# Designing a minibinder for bacterial 6-carboxy-5,6,7,8-tetrahydropterin synthase

Target sequence: MSWILKVREKFQAAHFLKEYKGKCEKIHGHTFYVEVEIEVKELDKTGIGIDFTKIKQKLSKILPDHTLLNEVYNFNPSAENLARHFFFELKKHFPVARVTVWESEDAAATYSENN

Starting binder: NNYANETPLEREERLRRRRRIRRRLRAIERRLAIPGSLSKQQIRHEIAILEFFHADPKDDSFVKAYIRKVLRQLRIALAQ

The predicted pose of the binder on its target:
């Protein structure tokens, strides 16, 4: 038995992606939404698994707000790769189950190591 | 002046955003001071990035004014 804690933040950034046959080579700006899901198996005496403020603080600190992602990262900054990157950054601090990155209101990628 | 109800976390986020964009603007200004240091393609990239950031309603008026100043300089450089 476990609980899943969910914390969401957004950031604004630009990126360019090299698609199949080089289609998307121009810079695109997005509001990215990032949701981290953290699995906790125990609650403290007050019924809290992990303080949401601590999760929000760490998430906010790692997000590359107001950057060109290609300058920040050495990988192609697709939603998939960003989700994987944020997963491992946050897993250093929390028992992360999965990370989801929306690059638009209706398109997202989720990374998890297990189902 | 819309910061009266800002939480400490929101303030930290705002200040990080401001530092990042200001650092970018200063770097562009330093390169523009050196003739030929930016290619036309690099200038187009910076214009696109800054136009996107300028549209963000969360950026304060000081940051937006600075963005407009640098955009003006980039557009002049692109036209040459």
């Amino acid at each position: 038995m476990s609980w899943i804690l969910k914390v969401r933040e957004k950031f604004q950034a630009a990126h360019f992606l090299k698609e199949y046959k080089g289609k998307c080579e121009k810079i695109h700006g997005h509001t990215f939404y990032v949701e981290v899901e953290i699995e906790v198996k125990e609650l403290d005496k007050t019924g809290i698994g992990i303080d949401f403020t601590k999760i929000k603080q760490k998430l906010s600190k790692i997000l590359p707000d107001h950057t060109l992602l290609n300058e920040v990262y050495n990988f192609n900054p697709s939603a998939e790769n960003l989700a994987r990157h944020f997963f491992f950054e946050l897993k250093k601090h929390f028992p992360v189950a999965r990370v989801t990155v929306w690059e638009s209101e209706d398109a997202a990628a989720t990374y998890s190591e297990n189902n | 002046n819309n910061y009266a109800n800002e939480t400490p976390l929101e303030r930290e986020e705002r200040l990080r955003r401001r530092r990042r964009i200001r650092r970018r603007l200063r770097a562009i200004e330093r390169r523009l001071a050196i003739p030929g240091s930016l290619s036309k393609q690099q200038i187009r990239h910076e214009i696109a990035i800054l136009e996107f950031f300028h549209a963000d309603p969360k950026d304060d008026s000081f940051v937006k004014a600075y963005i407009r100043k640098v955009l003006r300089q980039l557009r002049i450089a692109l036209a040459q």

Every structure and binding outcome here is predicted from a modelled interface, not measured.

## The binder's first two helices and the following loop

The first step is Arg16→Tyr + Arg24→Asn, in the binder's helix 1. Arg16 hydrogen-bonds to target Ser60, and Arg24 forms a salt bridge with target Glu71. For this variant, predicted binding strength shrinks sharply. The model cannot place it reliably, so contacts offer no explanation, and the starting design stays.

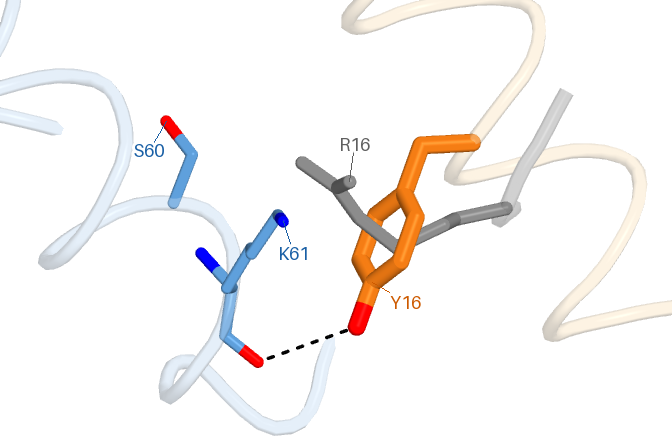
Arg16→Tyr, with the old side chain in gray, the new one in orange, and target Ser60 and Lys61 in blue. Throughout, dashed lines are the polar contacts of just the one model drawn; a bond that most other predictions lack is treated as absent in the text.

Next comes Phe52→Ser + Asp59→Tyr. Phe52, in helix 2, rests against target Gln12, Ala13, Gly29 and His30, while the binder's loop residue Asp59 hydrogen-bonds to target His66. After these edits, the binder is expected to lose much of its affinity. Its placement is uncertain, but serine probably cannot fill the space of an aromatic ring.

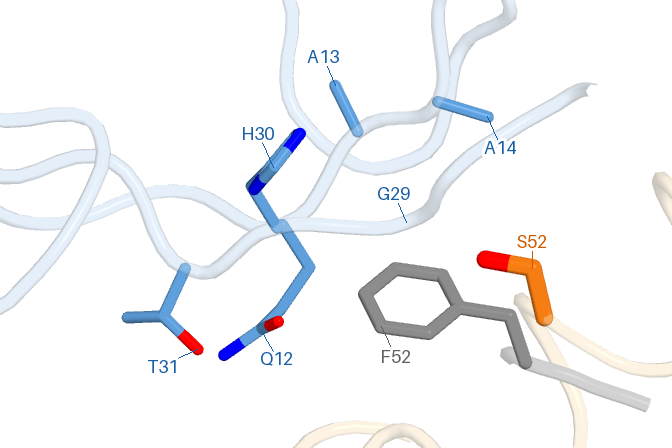
Phe52→Ser beside target Gln12, Ala13, Gly29 and His30.

Arg17→Lys + Asp56→Met changes the salt-bridge partner of target Asp65 and a hydrogen-bond partner of target His66. According to the model, the pair decreases binding. No dependable complex emerges to show which edit matters.

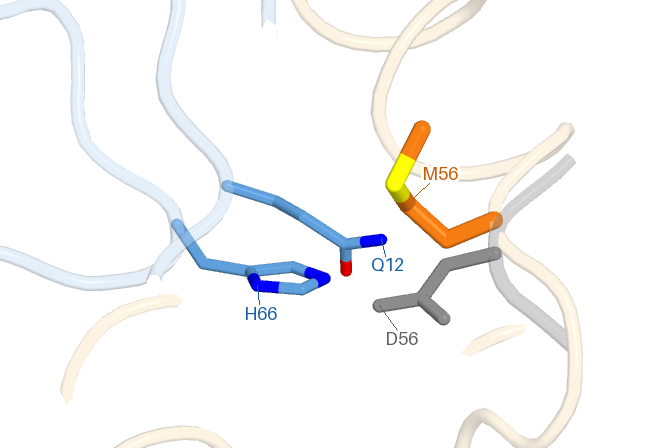
Asp56→Met beside target Gln12 and His66.

## Helix 1 along target Ser60 to His66

The next step, still from the starting design, is Glu13→Gln + Ala48→Val. Glu13 hydrogen-bonds to target Ser60 near the similarly charged target Glu9, and Ala48 makes no lasting contact. When you put these edits into the binder, predicted affinity rises. Gln13 keeps the hydrogen bond without the charge, and Val48 reaches target Ile27. Less repulsion, added hydrophobic packing or both may explain the gain. Both edits are carried forward.

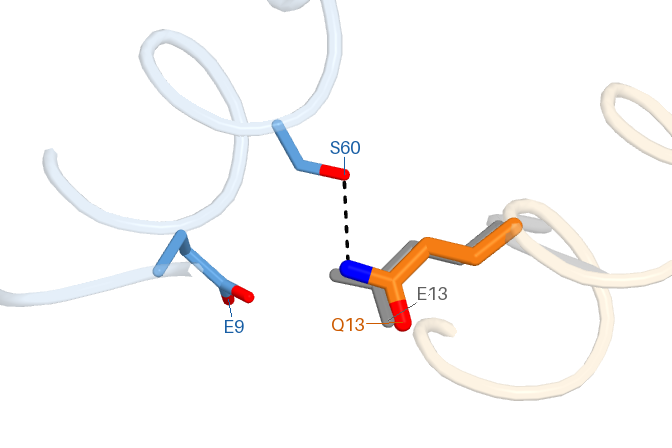
Glu13→Gln beside target Glu9 and Ser60.

In Gln13→Ser + Arg20→Lys, the outgoing glutamine bonds to target Ser60, and the arginine to the backbone of target Leu63 and Asp65. The pair makes for a much worse predicted binder than the best design so far. The geometry is unresolved, though the shorter side chains may be unable to reproduce those hydrogen bonds.

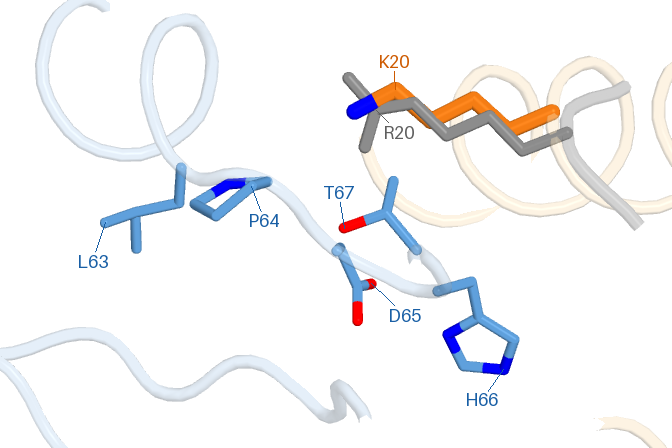
Arg20→Lys along target Leu63 to Thr67.

Arg20→Leu + Ile21→Phe replaces the same arginine and its neighbour, which lies against target His66. In predicted binding, the advantage goes to the best design so far, by a wide margin. Phe21 still meets target His66, but Leu20 only grazes target Asp65, and binder Leu9 loses target Lys56. Leucine's side chain cannot hydrogen-bond, so it probably suits this exposed backbone poorly.

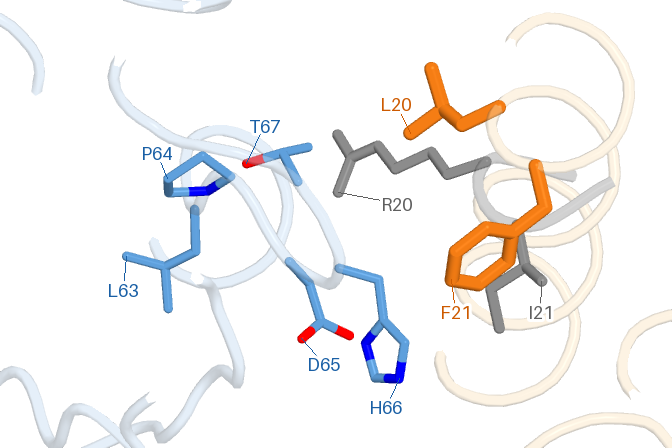
Arg20→Leu + Ile21→Phe along target Leu63 to Thr67.

## The binder's charged contacts and the face of helix 2

Arg24→Asn + Asp56→Leu alters the residues that pair with target Glu71 and hydrogen-bond to target His66. The variant's computed binding strength shrinks greatly. It has no trustworthy placement, although giving up two polar links at once is a plausible cause.

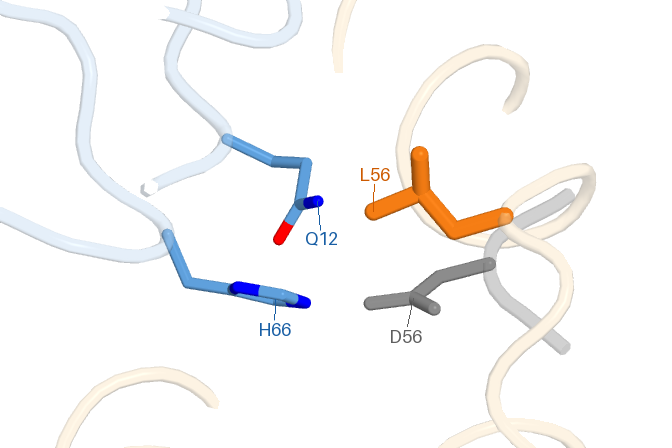
Asp56→Leu beside target Gln12 and His66.

In Arg16→Val + Phe52→Tyr, the old arginine bonds to the backbone of target Ser60, and the old ring covers target Gln12, Ala13, Gly29 and His30. After this step, the binder shows a large predicted loss of affinity. Val16 has no stable partner, and Tyr52 retains only target Gly29. The patch may lack room for a hydroxyl, but the lost hydrogen bond could matter too.

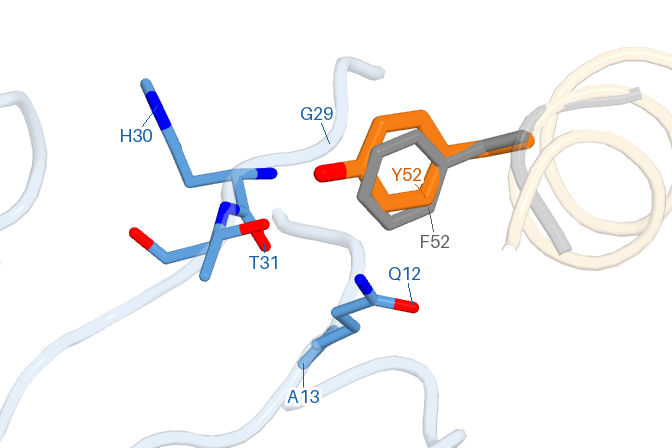
Phe52→Tyr beside target Gln12, Ala13, Gly29 and His30.

Arg24→Leu + Ile49→Ala changes the partner of target Glu71 and an isoleucine nestled against target Ile27 and Leu68. According to the model, binding decreases steeply. Both new side chains merely brush the target. Other contacts shift, and binder Arg31 takes up target Glu71, which apparently cannot offset the loss of the original bridge and hydrophobic packing.

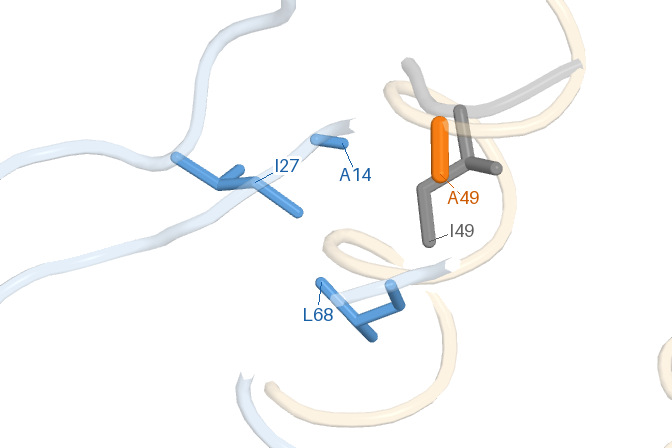
Ile49→Ala among target Ala14, Ile27 and Leu68.

Arg24→Glu + Phe53→Arg reverses the charge facing target Glu71 and replaces a ring lying on target His66 and Thr67. With these edits in the binder, expected affinity falls a long way. The new contacts are uncertain, but repulsion between glutamates and a charge at a packing position could each contribute.

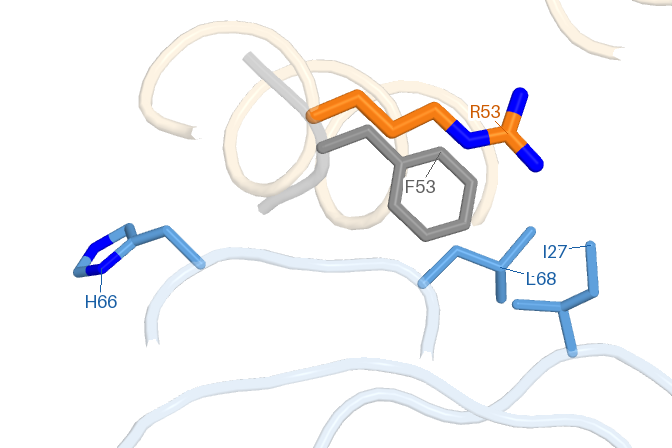
Phe53→Arg near target Ile27, His66 and Leu68, with the old binder laid onto the new pose.

Arg16→Gln + Arg17→His exchanges the arginines that engage target Ser60 and Asp65, respectively. This makes for a far poorer binder in the prediction. The model settles on no clear arrangement, but shorter, largely neutral side chains would likely forfeit both reach and charge pairing. The best design so far still carries only Glu13→Gln + Ala48→Val.

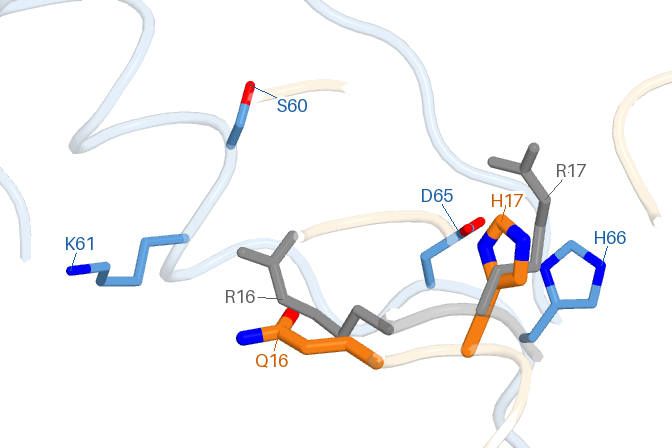
Arg16→Gln + Arg17→His beside target Ser60, Lys61, Asp65 and His66.

## Around target Ile27 and His66

In Arg20→Asn + His45→Asp, the arginine starts out bonded to the backbone of target Leu63 and Asp65, and the histidine touches target Ile27. Against the best design so far, the predicted binding advantage goes to the variant. Asn20 keeps the backbone bond to target Asp65 and settles against target His66 and Thr67, while Asp45 still touches target Ile27. Binder Arg17 loses its salt bridge. A compact amide may fit this target loop well, though neither edit is tested alone. Both are carried forward.

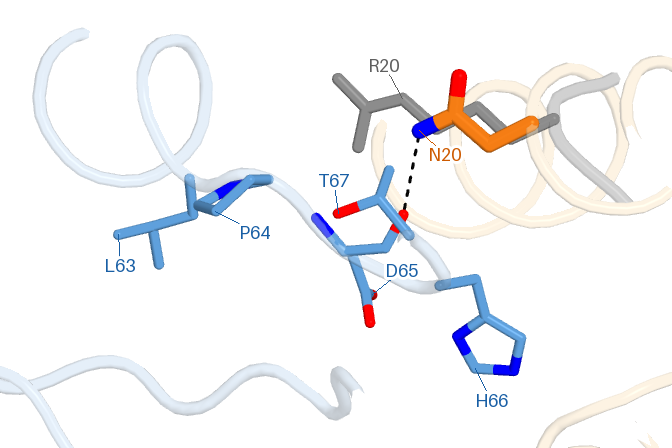
Arg20→Asn along target Leu63 to Thr67.

Asp45→Leu + Asp59→Ser replaces one aspartate touching target Ile27 and another hydrogen-bonded to target His66. For this variant, modelled binding strength shrinks. Leu45 keeps its contact, Ser59 scarcely reaches target His66, and binder Asn20 and Phe53 lose some packing. These small losses may add up, and both aspartates stay.

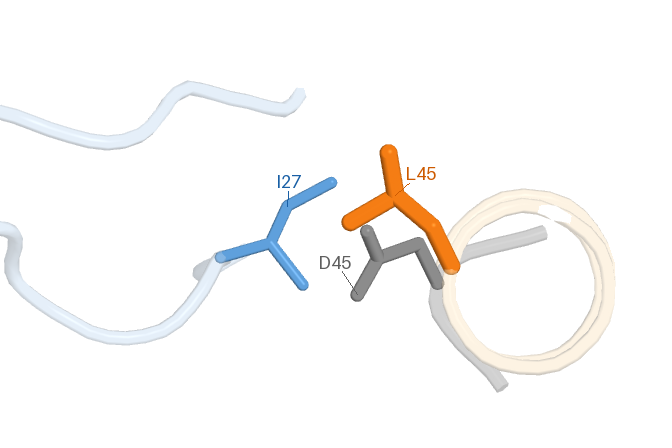
Asp45→Leu beside target Ile27.

Asp56→Asn + Asp59→Val edits two loop residues that both hydrogen-bond to target His66. After this step, the binder shows a predicted gain in affinity over the best design so far. Asn56 hydrogen-bonds to both target Gln12 and His66, Val59 hardly touches the target, and binder Arg17 regains its salt bridge. An amide can donate as well as accept hydrogen bonds, which may outweigh the bond lost at position 59. The edits are kept together.

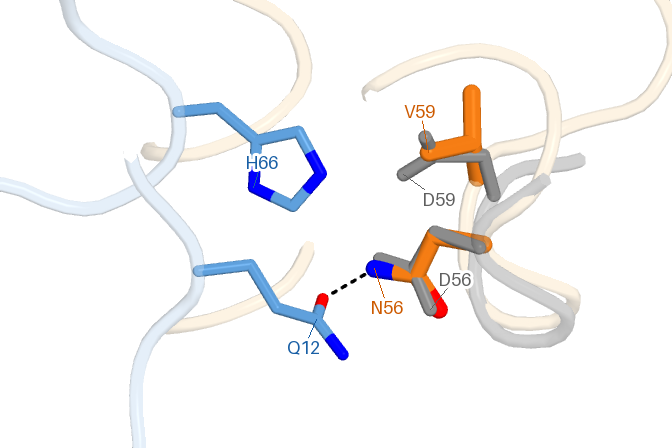
Asp56→Asn + Asp59→Val beside target Gln12 and His66.

Asn20→Asp + Asp45→Gly changes the amide bonded to the backbone of target Asp65 and removes a side chain touching target Ile27. When you make these edits, predicted affinity falls sharply. No reliable structure results. Aspartate's side chain cannot donate a hydrogen bond and may repel target Asp65, while glycine may loosen helix 2.

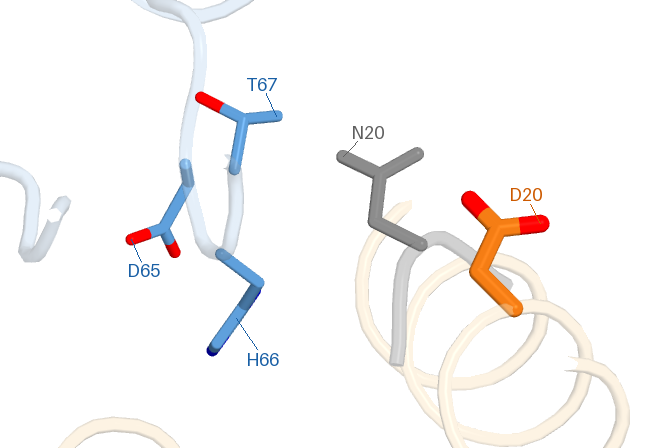
Asn20→Asp beside target Asp65, His66 and Thr67.

Ile21→Gln + Phe52→Gln puts amides where hydrophobic side chains meet target His66 and the patch around target Gly29. The pair makes for a much weaker predicted binder. Its contacts cannot be read with confidence, but flexible, polar glutamines probably pack less well here.

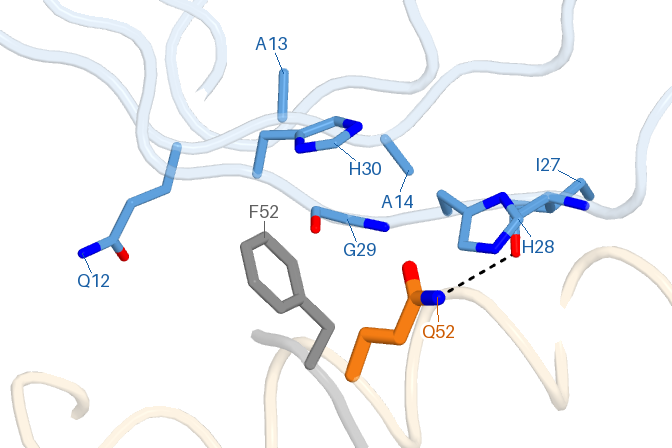
Phe52→Gln among target Gln12 to Ala14 and Ile27 to His30.

## The whole interface

The best design overall carries Glu13→Gln + Arg20→Asn + His45→Asp + Ala48→Val + Asp56→Asn + Asp59→Val. Its interface is modelled with confidence, and it is predicted to bind far better than the starting design.

Final binder: NNYANETPLEREQRLRRRRNIRRRLRAIERRLAIPGSLSKQQIRDEIVILEFFHANPKVDSFVKAYIRKVLRQLRIALAQ

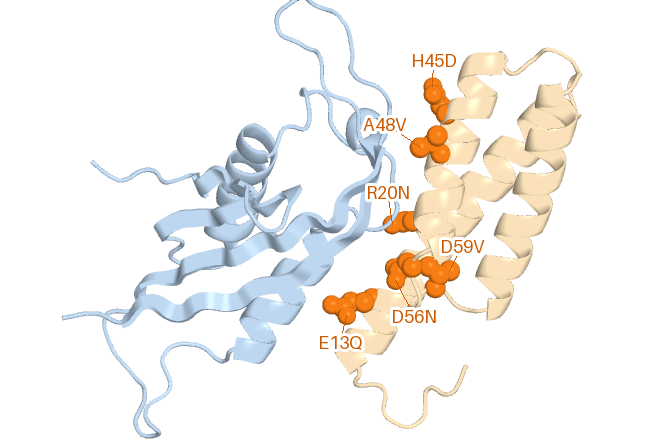
The final complex, with the target in pale blue, the binder in pale orange, and side chains that differ from the start as orange spheres.

Because the edits come in pairs, preferences at single positions are inferences. On helix 1, the predictions favor neutral amides at Gln13, bonding to target Glu9 and Ser60, and at Asn20, bonding to the backbone of target Asp65. They also favor Arg17 and Arg24 opposite target Asp65 and Glu71, and hydrophobic Ile21 against target His66.

On helix 2, they favor nonpolar packing: Val48 and Ile49 at target Ile27, Phe52 on target Gln12, Ala13, Gly29 and His30, and Phe53 on target His66 and Thr67. Position 45 accommodates aspartate. In the binder's loop, they favor Asn56 linking target Gln12 and His66, and with it in place position 59 need not be polar.

The predictions argue against smaller or more polar residues at binder positions 49, 52 and 53, against leucine, lysine or aspartate at 20, and against a nonpolar side chain at 56. Every variant replacing Arg16, Arg17 or Arg24 also has weaker predicted binding, although Arg16 is not among the final design's contacts.